User: The target is small ribosomal subunit protein bS20 from Clostridia: MPNIKSSIKRVRSSKAKADANKSRRSELRTIVKKAIVAKEQGLPEADELARVAQAKIDRAVSDGLIAKNTAARRKSRIARVETLDA

The starting design is a 93-residue minibinder: MDEELEELLRLLEELERQVKKAKRVSDKTADYYSMRTSKIRDEVERIARRRIRALRARGDTPENRRKIEETKEFGERQLRMGEEIELRLMELE

Co-folded model of the target and the binder:
Amino acid sequence: MPNIKSSIKRVRSSKAKADANKSRRSELRTIVKKAIVAKEQGLPEADELARVAQAKIDRAVSDGLIAKNTAARRKSRIARVETLDA
Amino acid sequence: MDEELEELLRLLEELERQVKKAKRVSDKTADYYSMRTSKIRDEVERIARRRIRALRARGDTPENRRKIEETKEFGERQLRMGEEIELRLMELE
């Protein structure tokens, strides 16, 4: 009774998974970089960008894109980053 | 003071070389490099802030302002190198 849609989802090819992971990594890289830069520069959007980046990191761990400990360090960095000078 | 930051730069450059040679890395290897990079970044921040604070305490002179700016620029360069290493690792996983 499994329809074709259900079977394709469960037996995804290595190429399809690799393509999706590449897209997800590129998106994650962009949003993390934007958040860190915004916090370094003290931009008004910094807090929002940081929250978006942290949510994306959490999802990336759940999807197996990055290691759990790596994600924890990236989230901590995003939360703590500020200018070196006042 | 610059010696501590210079040594941290050498460590980051070695990590960057290792990561740039990799075509892909396991989650465990990525975690190892990320941990190493994160620890170095924390040290760079601590040392740079300490140096800037000490220079300000010596007085607001053009020489001290120049040294503060040099320390900021050197520290920021190392922090950005560390961030690029982390972003590269995310691509290689």

Where does it sit?

Model: All structures and outcomes here are computed predictions, untested by experiment. The binder's helix 3 lies against a largely basic target surface, where R29, K33, R74 and R77 accompany the hydrophobic L28, V32 and I36. Its helix 2 runs past target R73, R77 and R80, and both helices meet L84 and D85 in the target's tail.

User: What does R88D do to the binder?

Model: R88, in helix 3, has no lasting contact with the target. The predicted effect is positive, and this mutant becomes the parent sequence. D88 forms a salt bridge with target R29, and binder E86 gains one with target R74. Trading a positive charge for a negative one probably suits this basic surface.

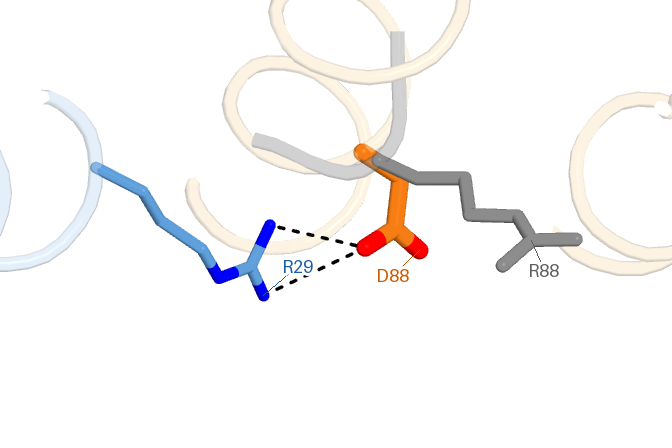
R88D is shown with target R29, with the old side chain gray, the new one orange and the target blue. Throughout, dashed lines are the polar contacts of just the one model drawn; the discussion ignores those that don't recur across predictions.

User: What about E86R?

Model: E86, also in helix 3, rests against target R74 and pairs with its charge. The predicted effect is strongly negative, so E86 stays. The mutant cannot be placed reliably on the target, plausibly because an attraction becomes a repulsion between arginines.

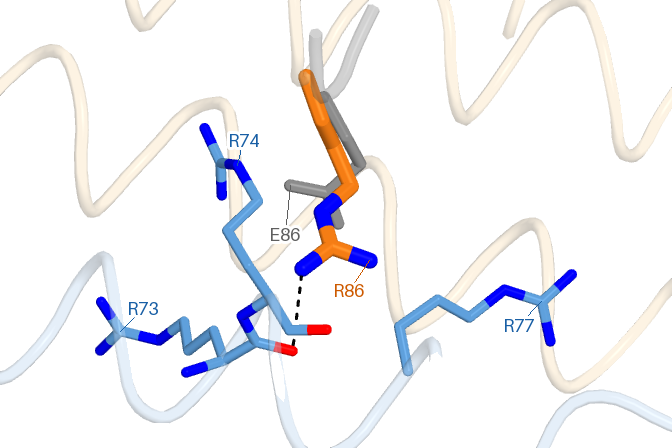
E86R is shown with target R73, R74 and R77.

User: And R56K?

Model: R56, in helix 2, makes a salt bridge with target D85. Here the predicted effect is neutral, and the parent sequence stands. K56 keeps the bridge, while binder I52 comes against target L84. Either basic side chain seems to serve.

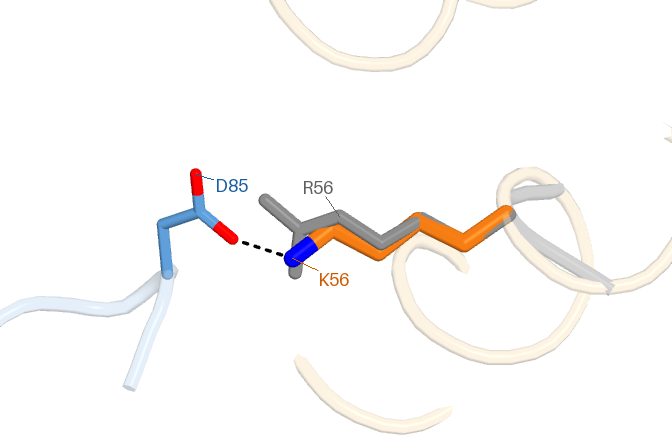
R56K appears with target D85, with the old binder laid onto the new pose.

User: How does E84Y fare?

Model: E84, in helix 3, bridges to target R29 and K33. The mutation has a negative predicted effect and is dropped. No dependable pose emerges, but tyrosine lacks the charge that pairs with those residues, which is a likely cause.

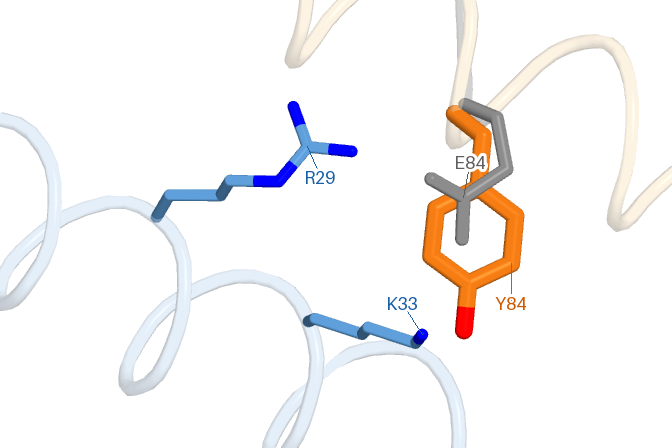
E84Y is laid onto the earlier design's pose beside target R29 and K33.

User: What happens with D27K?

Model: D27, in helix 2, lies against target A67. The predicted effect is neutral, so D27 is retained. K27 still touches A67 and adds a hydrogen bond to the backbone of target G64. These partners are uncharged, which may explain why a charge reversal is tolerated.

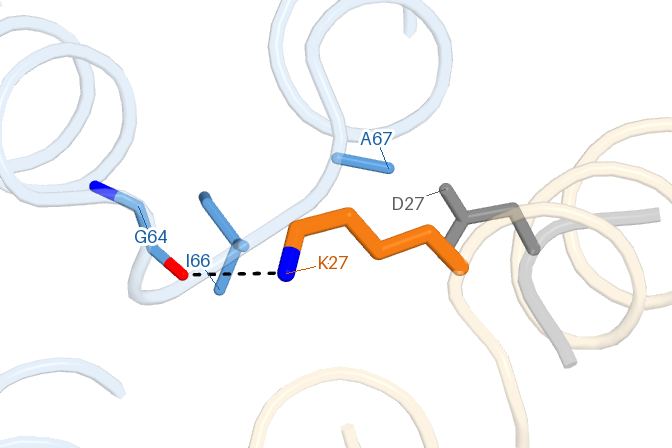
D27K is shown with target G64, I66 and A67.

User: And E83P?

Model: E83, in helix 3, touches target I36 and R77, forms salt bridges with target R74 and R77, and sits near the like charge of target E40. A strongly negative predicted effect leaves the parent sequence as it is. The mutant's placement is uncertain. Proline removes the charge and tends to disrupt helices, and either could be responsible.

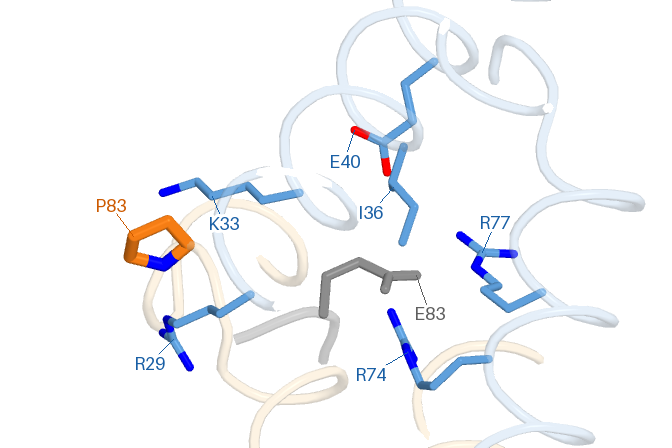
E83P is laid onto the earlier design's pose among target R29, K33, I36, E40, R74 and R77.

User: What does E93A do?

Model: E93, in the loop that ends the binder, hydrogen-bonds to target T70. The predicted effect is neutral, and the mutation is not kept. A93 makes no persistent contact, suggesting that the hydrogen bond contributes little.

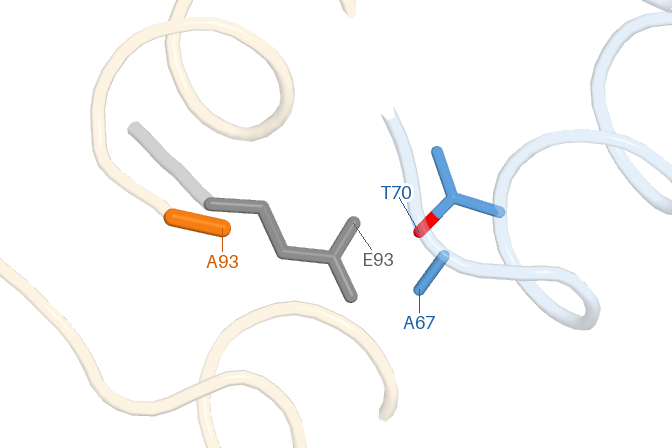
E93A is shown with target A67 and T70.

User: And E93H?

Model: This replaces the same glutamate, with its bond to target T70. Again the predicted effect is neutral, and E93 remains. H93 settles against target R25 and makes a backbone hydrogen bond to it. The chain end seems able to change partners at little cost.

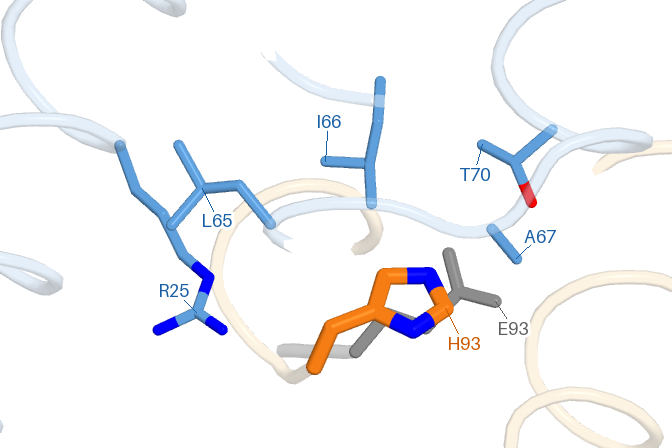
E93H appears with target R25, L65, I66, A67 and T70.

User: What about E83D?

Model: E83 still touches target I36 and bridges to target R74 and R77. The predicted effect is strongly positive, making R88D+E83D the parent sequence. D83 keeps the I36 contact and the R77 bridge and stays near target E40, but gives up R74, which now pairs with binder E93. Binder R41 also ceases to sit near the like charge of R74. The shorter acid may let the surrounding charges arrange better, though the contacts do not fully explain so large a gain.

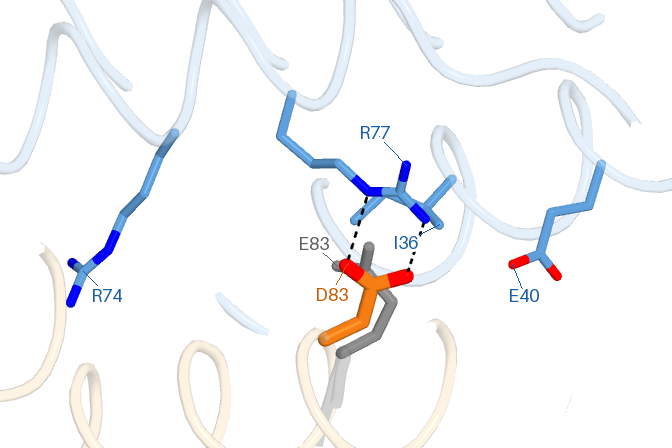
E83D is shown with target I36, E40, R74 and R77.

User: How does E84D fare?

Model: E84 pairs with target R29 and K33. Shortening it has a negative predicted effect, so it stays glutamate. D84 holds K33 but loses R29. Together with E84Y, this suggests that the position needs both the charge and the reach of glutamate.

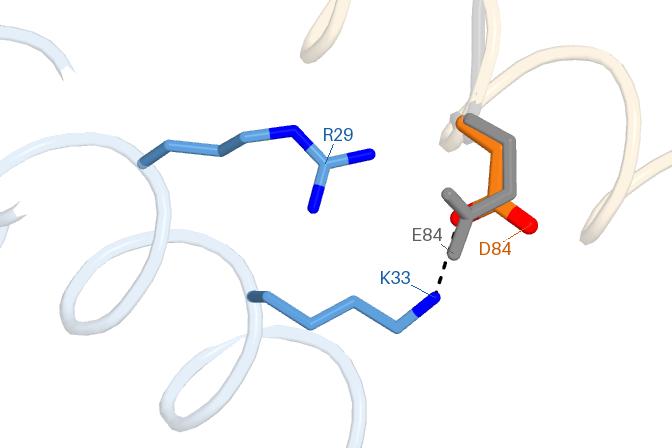
E84D is shown with target R29 and K33.

User: And S38W?

Model: S38, in helix 2, only grazes target R73. The predicted effect is negative, and serine is retained. W38 does lie against R73, so the added contact does not explain the result. The bulky ring may be hard to accommodate.

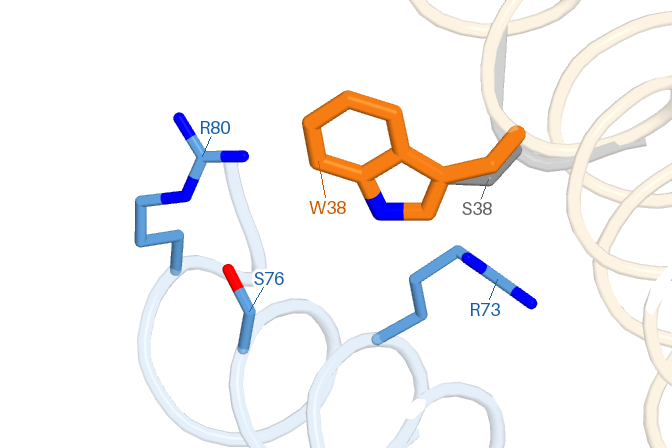
S38W appears with target R73, S76 and R80.

User: What happens with E45D?

Model: E45, in helix 2, touches target L84 and lies near the like charge of target E82. For this mutant the predicted effect is strongly negative, and it is set aside. D45 has no stable target contact. Binder A48 and R49 also lose L84, and R49 loses its hydrogen bond to the backbone of target T83. Glutamate's length probably helps hold the target's tail against helix 2.

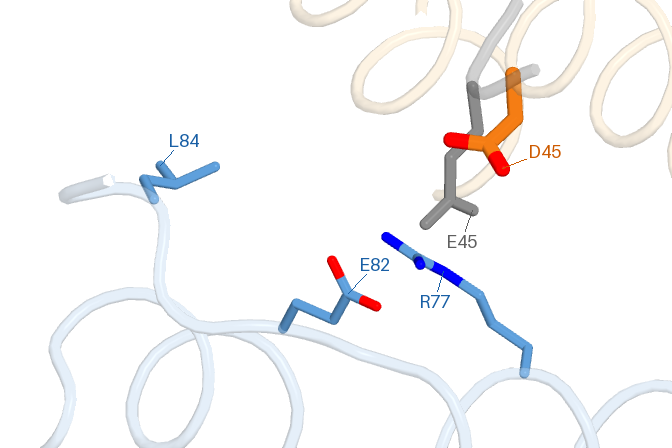
E45D is shown with target R77, E82 and L84.

User: What does D31T do?

Model: D31, in helix 2, hydrogen-bonds to target T70 and meets target R73 through a salt bridge and a backbone hydrogen bond. The predicted effect is neutral, leaving the parent sequence unchanged. T31 hydrogen-bonds to R73, binder S34 comes against that arginine, and binder E45 gains a bridge to target R77. These contacts may offset the lost charge pair.

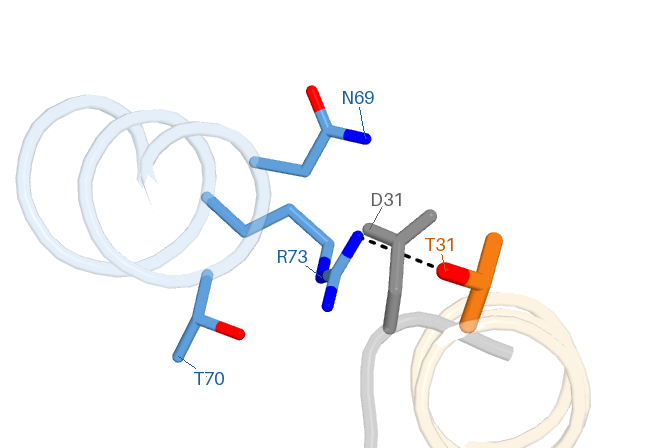
D31T is shown with target N69, T70 and R73.

User: And M90I?

Model: M90, in helix 3, nestles among target L28, R29, V32 and R74. With a positive predicted effect, the parent sequence becomes R88D+E83D+M90I. I90 touches target R25, L28, V32 and R74. Elsewhere, binder D42 gains a bridge to target R80, and binder E93 meets target I66. Isoleucine is still hydrophobic but less flexible, and it may fit this patch more snugly.

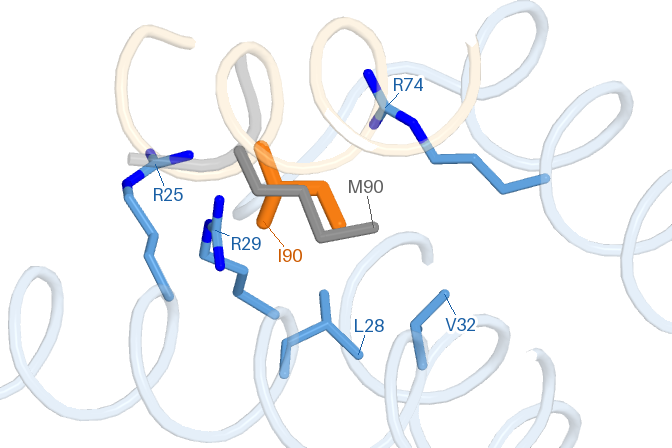
M90I appears with target R25, L28, R29, V32 and R74.

User: What about E86D?

Model: In the parent sequence, E86 meets target R74 through a salt bridge alone. The predicted effect is positive, and the mutation is carried forward. D86 keeps the bridge and adds packing and a backbone hydrogen bond with R74. Binder S34 and I52 also gain contact with target T70 and L84, respectively. Given E86R, negative charge seems important here, and the shorter acid may allow a closer approach.

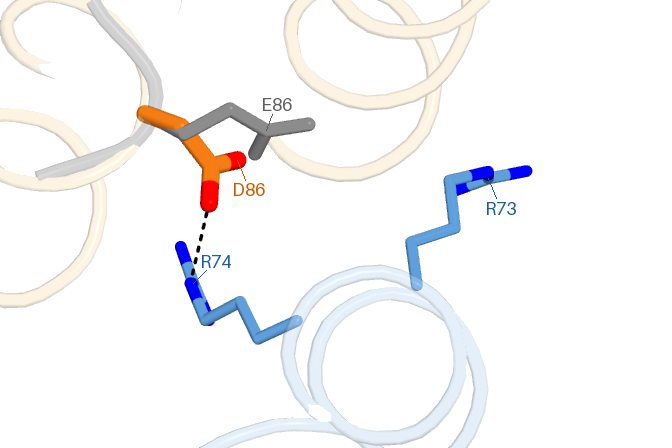
E86D is shown with target R73 and R74.

User: How does E91F fare?

Model: E91, in helix 3, lies along target R29 and forms a salt bridge with it. The predicted effect is strongly negative, so E91 stays. The mutant has no trustworthy pose from which to read contacts. Replacing a charge partner of R29 with a large nonpolar ring is the likely problem.

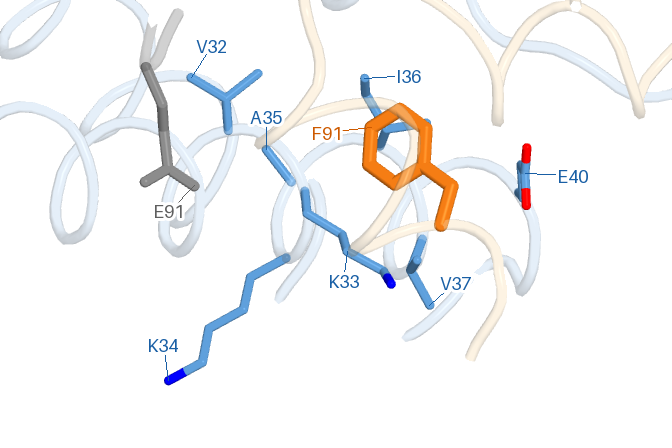
E91F is laid onto the earlier design's pose, with target residues including V32, K33, I36 and E40.

User: Which design comes out best?

Model: R88D+E83D+M90I+E86D does, and its predicted effect relative to the start is strongly positive. Its sequence is: MDEELEELLRLLEELERQVKKAKRVSDKTADYYSMRTSKIRDEVERIARRRIRALRARGDTPENRRKIEETKEFGERQLRMGDEIDLDLIELE

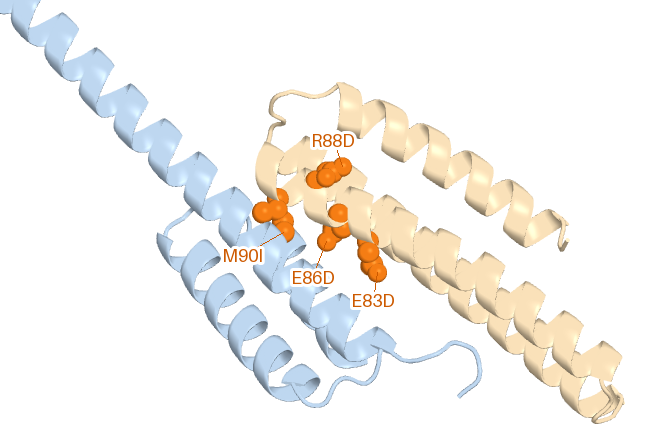
The final complex shows the target in pale blue and the binder in pale orange, with the side chains of R88D+E83D+M90I+E86D as orange spheres.

User: What does this target want from a binder?

Model: The predictions favor an acidic face on helix 3, with side-chain length matched to each position. Aspartate is favored at binder 83, 86 and 88, facing target R77, R74 and R29, respectively. Glutamate is favored at binder 84, spanning target R29 and K33, and at binder 91, beside R29. Among these acids, binder L87 and I90 supply hydrophobic contact around target V32 and L28, although L87 is never varied.

On helix 2, the predictions favor the reach of E45, which meets target R77 and joins binder A48, R49, I52, E76 and L79 around target L84. Binder positions 27, 31, 56 and 93 tolerate the substitutions tried.

The changes to avoid in the binder are arginine at 86, proline at 83, aromatic rings at 38, 84 or 91, and a shortened acid at 45 or 84.